The surface this binder covers on the putative nucleotidase BC_3386 consists mainly of a short strand, a connecting loop and one face of a helix. Aromatic and aliphatic side chains lie there among glutamates and lysines.

Target sequence: MKFGFDIDDTLIDLRQHAFHLYNKKLNKKVGLDVFHSLKTIEIHEAFGMTSEEGSHMWNSLLDEIYYTSCSPFPYAVETLQELEKQGHEIYYITARPKEHGEQTKKWLIEKGFPVHEDRFFYGMKDEEKIHFIQEIKLNYFFDDKPAVLETLIGKPINVYAKTTSYNQHLNIPRITSWTELGDIIKKEM

Starting binder sequence: MSDSEANFEFFARAVRSAGGTSPESQRRLAELREALRTEETRSAAYEELFRLIQEAKREAARRQ

Computed backbone of the complex, before any changes:
């Protein structure tokens, strides 16, 4: 089977890491309850910022957001390692900008993710991922973003939303914890 | 070593593997290679690359 994964907020807890960095940088203590209530991918509203201010802050902190102590979601590494051990193919498809693609690959390898050179794609827009997904002929695809997930509705692929506060409106199958993946695969077999 | 070049080669390899090797296919691929470098044309270029793969597959099926 061919399994495809987004990275940010699907395999790694990027938004929560960024939220903690914003609290630290702004010397604030905005609670996680506010974070979990956000209906947007962007986090700046939790801090009373405009979109312009939020974009500026995100870009100014980008290296810290991408490449410091951001953690994988619980069991993400182990789950993907088990899929590879069972003989499945693991693909990564990320819309991270092209200038960050190679460092992202190295970072995933260092965290223990099973990365194959020919199965790592980056530098496309969210709405462009479908072309890669279709040509690879993925059996499963996991992403958090409605913009991506909506392009795949009705296509011959098992699409799962990684549960987040901003994708609750989607009426598609979802995964909340990576420990659920084993049961998902058994149910589809 | 550009990532747009790697993404292009992924789809171009699929076209060639499906039998899309004619001078017309090569000319079209060269146009799409350039279109992938520009943000305004990139999404349409990906759609056309996918369509070209499907055309090549259909053409190969007709010859069998």
């Amino acid at each position: 089977m061919k399994f495809g994964f987004d990275i940010d907020d699907t395999l790694i807890d990027l938004r929560q890491h960024a939220f903690h960095l914003y609290n630290k940088k702004l010397n604030k203590k905005v609670g996680l309850d506010v974070f979990h209530s956000l209906k947007t991918i962007e986090i700046h509203e939790a801090f009373g910022m405009t979109s312009e201010e939020g974009s500026h802050m995100w870009n100014s902190l980008l290296d810290e957001i991408y490449y410091t102590s951001c953690s994988p979601f619980p069991y993400a590494v182990e789950t993907l390692q088990e899929l590879e051990k069972q003989g499945h193919e693991i693909y990564y498809i990320t819309a991270r900008p092209k200038e960050h693609g190679e460092q992202t690959k190295k970072w995933l390898i260092e965290k223990g993710f099973p990365v194959h050179e020919d199965r790592f794609f980056y530098g496309m827009k969210d709405e462009e991922k479908i072309h890669f997904i279709q040509e690879i002929k993925l059996n499963y695809f996991f992403d958090d973003k409605p913009a991506v997930l909506e392009t795949l509705i009705g296509k011959p692929i098992n699409v799962y939303a990684k549960t987040t506060s901003y994708n609750q409106h989607l009426n598609i199958p979802r995964i909340t914890s990576w420990t659920e993946l084993g049961d998902i695969i058994k149910k589809e077999m | 070593m550009s990532d747009s070049e790697a993404n292009f080669e992924f789809f171009a390899r699929a076209v060639r593997s499906a039998g899309g090797t004619s001078p017309e296919s090569q000319r079209r691929l060269a146009e799409l290679r350039e279109a992938l470098r520009t943000e305004e044309t990139r999404s349409a270029a990906y759609e056309e690359l996918f369509r070209l793969i499907q055309e090549a597959k259909r053409e190969a099926a007709r010859r069998q």

The binder, a 64-residue miniprotein, meets this surface with its first and third helices. Residues numbered 98 or higher belong to the target, and all others named here to the binder. Structures and outcomes alike are computed rather than measured, with each change in binding reflecting how a structure prediction model rates the variant's interface. Every round makes a substitution in the template, the best design so far.

## Round 1: Arg42→Asp

Arg42→Asp, in the binder's third helix, underperforms in silico. The arginine lies against target Lys125, despite their like charges, and forms a salt bridge with Glu128. Aspartate pairs with target Lys98 instead but brings a negative charge near Glu128, and binder Glu39 loses its bridge to Lys125. The new ion pair apparently cannot repay these costs.

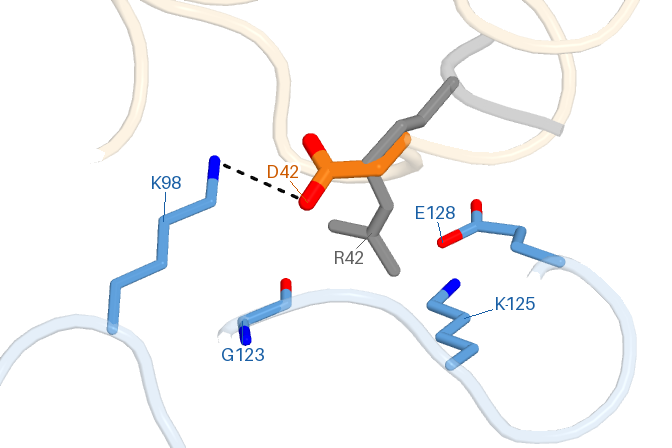
Arg42→Asp, with the old side chain in gray, the new one in orange, and target Lys98, Gly123, Lys125 and Glu128 in blue. The close-ups each come from a single predicted structure, whose polar contacts are dashed; the text follows the consensus of the predictions, so the two can differ.

## Round 2: Phe11→Leu

In the first helix, Phe11→Leu is predicted to impair binding severely. The phenylalanine rests on target His131, Phe132 and Glu135, whereas the leucine variant cannot be placed reliably. Leucine is still hydrophobic, which suggests that the ring's size and shape matter.

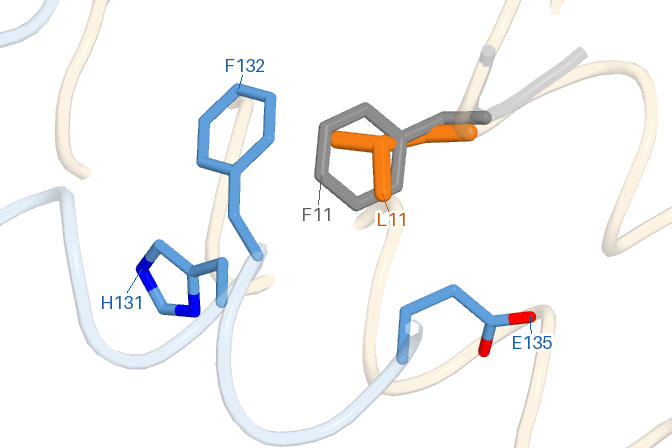
Phe11→Leu beside target His131, Phe132 and Glu135.

## Round 3: Ser22→Gly

The loop substitution Ser22→Gly is predicted to be harmless but brings no gain. Neither residue keeps a lasting contact with the target, and the template retains serine.

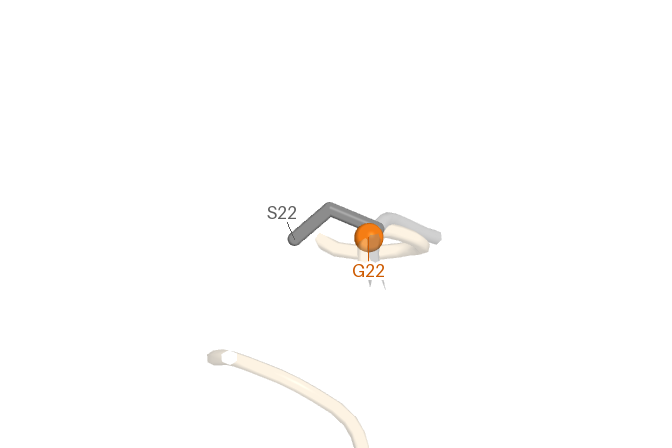
Ser22→Gly, with no target residue near enough to draw.

## Round 4: Lys57→Trp

Lys57→Trp, late in the third helix, is far inferior by the score. Lysine sits near the like charge of target Lys137, yet replacing it leaves the binder without a dependable docked position. A bulky, rigid ring may be a poor match for this charged edge.

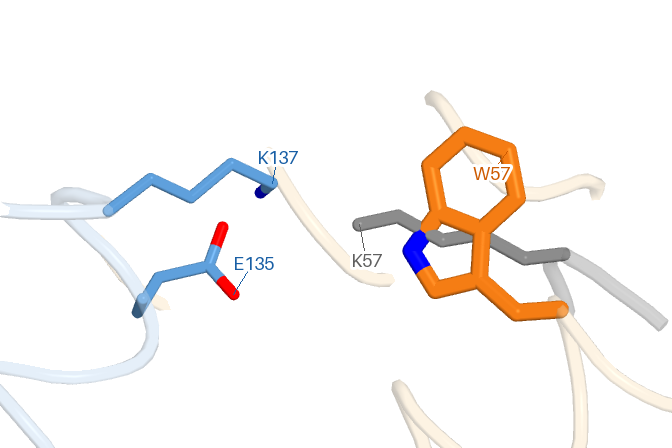
Lys57→Trp near target Glu135 and Lys137.

## Round 5: Ala14→Tyr

Ala14→Tyr, in the first helix, is expected to hurt badly. Alanine's methyl group touches target Glu135. The tyrosine variant's placement is uncertain, so crowding by the stiff ring is only a possible explanation.

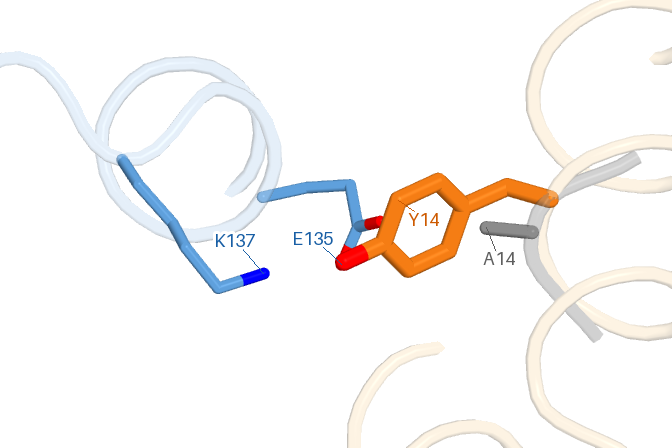
Ala14→Tyr, overlaid on the earlier design's pose, with target Glu135 and Lys137.

## Round 6: Glu39→Arg

The charge reversal Glu39→Arg, early in the third helix, is predicted to be harmful. Glutamate forms a salt bridge with target Lys125, which arginine merely grazes. Binder Arg42 also loses its packing against that lysine, and Tyr46 against His131, suggesting that the ion pair helps seat this helix.

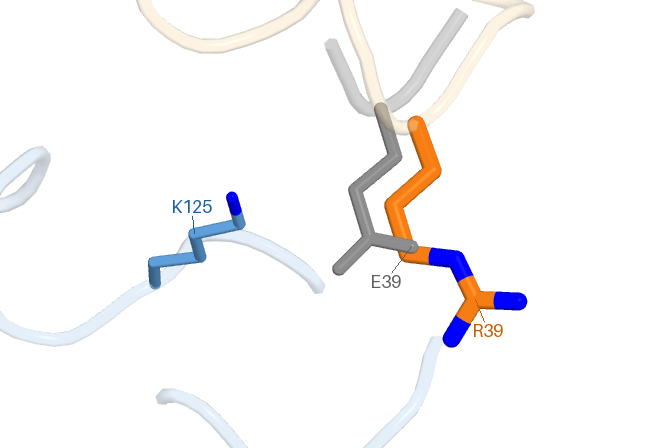
Glu39→Arg next to target Lys125.

## Round 7: Ala14→Val

With Ala14→Val, the design underperforms heavily in silico. Alanine's contact with target Glu135 gives way to a complex too uncertain to interpret. Valine branches right beside the backbone, which may both crowd the site and destabilize the helix.

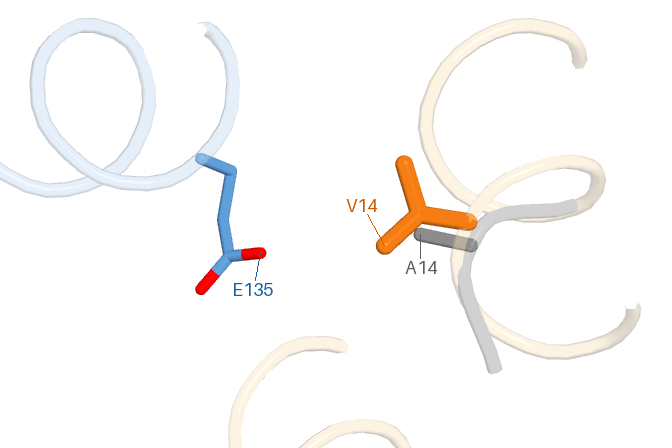
Ala14→Val facing target Glu135.

## Round 8: Lys57→Arg

Lys57→Arg outperforms the template in silico and is carried forward. The positive charge remains near target Lys137, but arginine forms a salt bridge with Glu135 that lysine did not, probably thanks to its longer reach and broad guanidinium group. Binder Phe50 also comes to rest on Glu135, while Ala14 eases away from it.

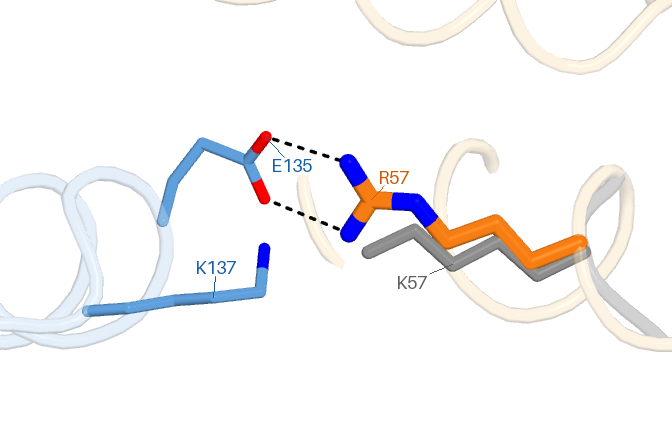
Lys57→Arg with target Glu135 and Lys137.

## Round 9: Phe10→Tyr

Phe10→Tyr, in the first helix, is predicted to be very harmful. Phenylalanine nestles among target Phe121, Phe132, Glu135 and Ile136. Tyrosine keeps these neighbors except Phe132, and binder Phe50 loses its contact with Glu135. This largely nonpolar site seems to accommodate a hydroxyl poorly, as the group needs both space and a hydrogen-bonding partner.

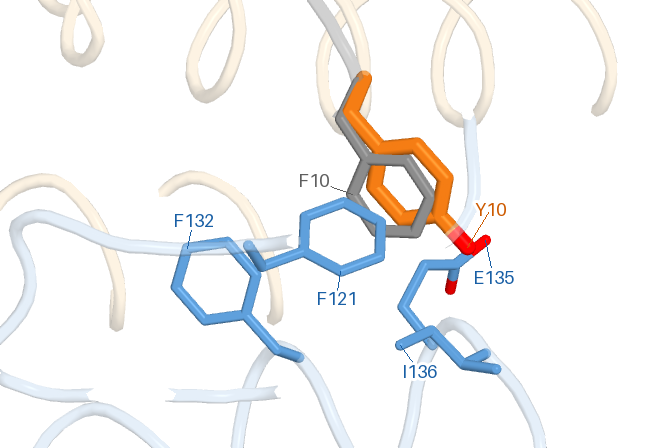
Phe10→Tyr among target Phe121, Phe132, Glu135 and Ile136.

## Round 10: Phe11→Leu

Phe11→Leu, now on the template carrying Arg57, is again far inferior by the score. Leucine reaches target Glu135 but gives up the ring's contacts with His131 and Phe132. Binder Ala14 returns to Glu135 as Phe50 leaves it. Lost packing against the target's rings is the likeliest cause.

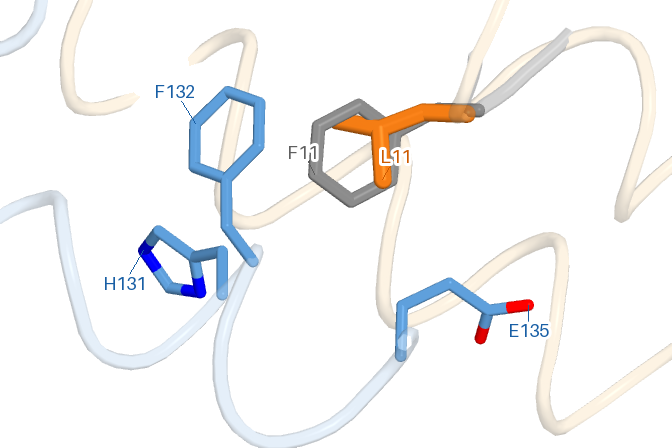
Phe11→Leu with target His131, Phe132 and Glu135.

## Round 11: Ile53→Trp

In the third helix, Ile53→Trp is expected to hurt greatly. Isoleucine sits against target Glu135, and with tryptophan no trustworthy arrangement of the chains emerges. The indole may be too large for the closely surrounded space beside that glutamate.

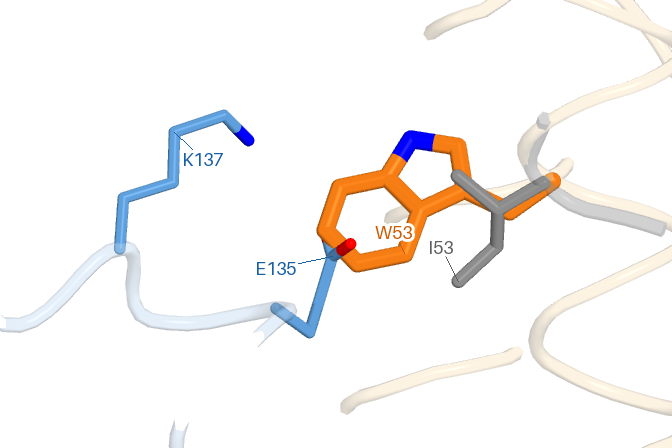
Ile53→Trp, superimposed on the earlier design's pose, near target Glu135 and Lys137.

## Round 12: Tyr46→Gln

Tyr46→Gln, also in the third helix, is predicted to impair binding sharply. Tyrosine spans target Glu128, His131 and Phe132, while the glutamine variant has no well-defined binding mode. A slim polar side chain presumably cannot replace that broad surface.

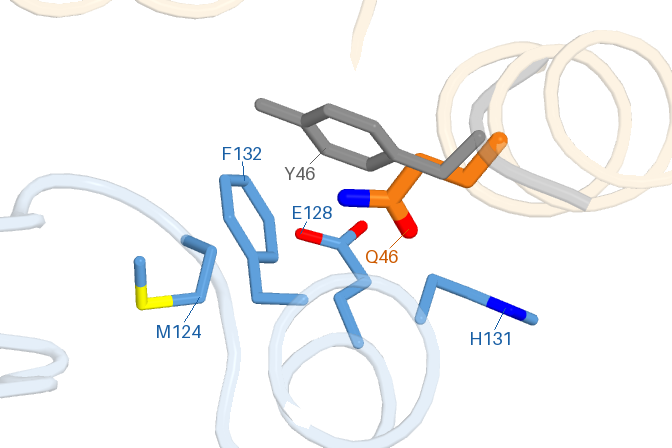
Tyr46→Gln, laid onto the earlier design's pose, with target Met124, Glu128, His131 and Phe132.

## Round 13: Phe11→His

Phe11→His underperforms by a wide margin in silico. Phenylalanine covers target His131, Phe132 and Glu135, but with the smaller, more polar ring the model cannot settle the binder in place. Together with the leucine results, this suggests that the position needs a side chain both aromatic and hydrophobic.

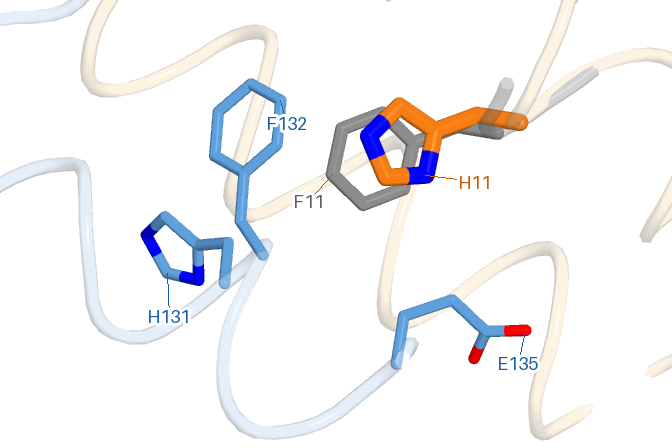
Phe11→His, overlaid on the earlier design's pose, beside target His131, Phe132 and Glu135.

## Round 14: Ala14→Arg

Ala14→Arg is predicted to improve binding and joins the template. Alanine by now only brushes target Glu135, whereas arginine lies along it and forms a salt bridge. Binder Gln54 gains a hydrogen bond to the same glutamate. Size alone is thus unlikely to explain the tyrosine and valine results, although those came before Arg57: a flexible chain, unbranched near the backbone and ending in a complementary charge, appears to fit.

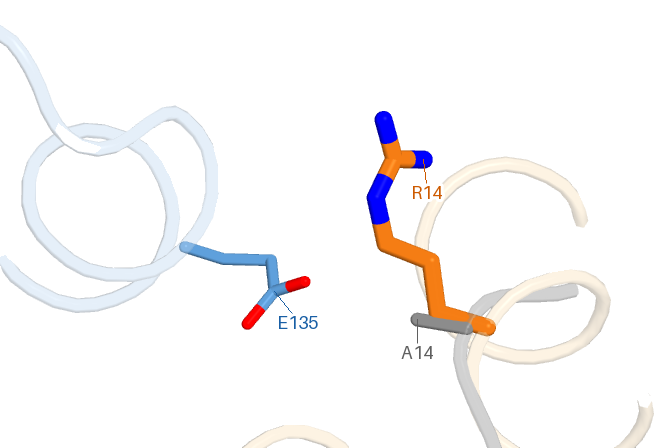
Ala14→Arg facing target Glu135.

## Round 15: Arg42→Lys

The conservative substitution Arg42→Lys is superior by the score and is kept. Lysine preserves the salt bridge with target Glu128 and the contact with Lys125, while adding packing against Glu128 and a hydrogen bond to the backbone of Gly123. The close approach of like charges at Lys125 also disappears. Given the aspartate result, the site seems to prefer a cation, with the compact ammonium group fitting better.

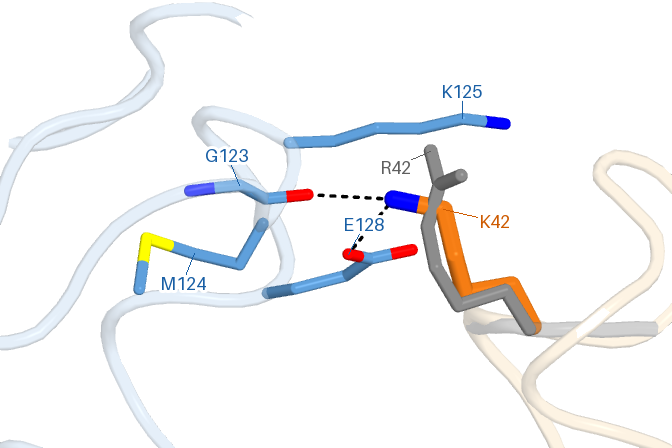
Arg42→Lys among target Gly123, Met124, Lys125 and Glu128.

## Round 16: Glu39→Gln

Glu39→Gln is expected to hurt severely, so glutamate stays. Glutamate holds target Lys125 through a salt bridge and a backbone hydrogen bond, but glutamine, similar in shape and uncharged, makes no stable contact. Binder Lys42 gains a backbone hydrogen bond with Glu128 yet loses its bond to Gly123 and its packing against Lys125 and Glu128. As in round 6, the negative charge appears to organize its neighborhood.

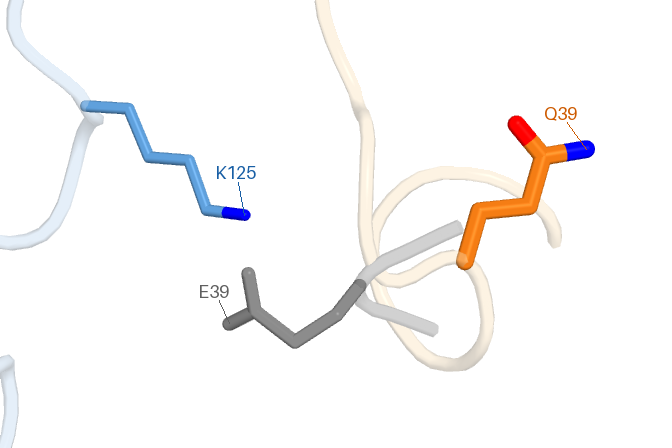
Glu39→Gln next to target Lys125.

## The resulting design

The best design is the template from round 15, carrying Ala14→Arg + Arg42→Lys + Lys57→Arg. It far outperforms the starting binder in silico, and its interface is predicted with confidence.

Final sequence: MSDSEANFEFFARRVRSAGGTSPESQRRLAELREALRTEETKSAAYEELFRLIQEARREAARRQ

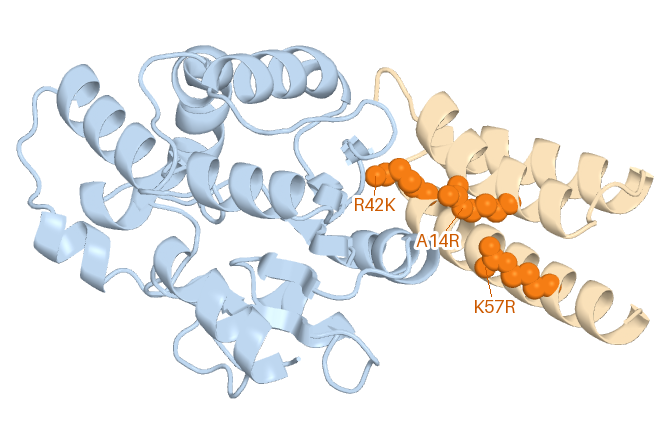
The whole final complex, with the target in pale blue, the binder in pale orange and the side chains that differ from the start as orange spheres.

## What this target wants

The predictions favor an aromatic core flanked by complementary charges. Binder Phe10, Phe11 and Tyr46 gather around target Phe132, with phenylalanine preferred at the first two positions and the broad tyrosine ring at the third. Hydrogen bonds from Asn7 to the backbone of target Tyr122 and from Ser43 to Glu128 accompany this core, though no round tests them.

On one flank, the model prefers an acid at binder position 39 for target Lys125, and lysine at 42 for Glu128 and the Gly123 backbone. On the other, it prefers arginines at 14 and 57 converging on target Glu135, alongside Phe50, Ile53 and Gln54.

The same predictions argue against shrinking the core side chains or making them more polar, removing the negative charge at 39, or placing an acid at 42. Around Glu135 they disfavor bulky rings at 14, 53 and 57 and the branched valine at 14, favoring instead long, flexible cations that can reach the carboxylate.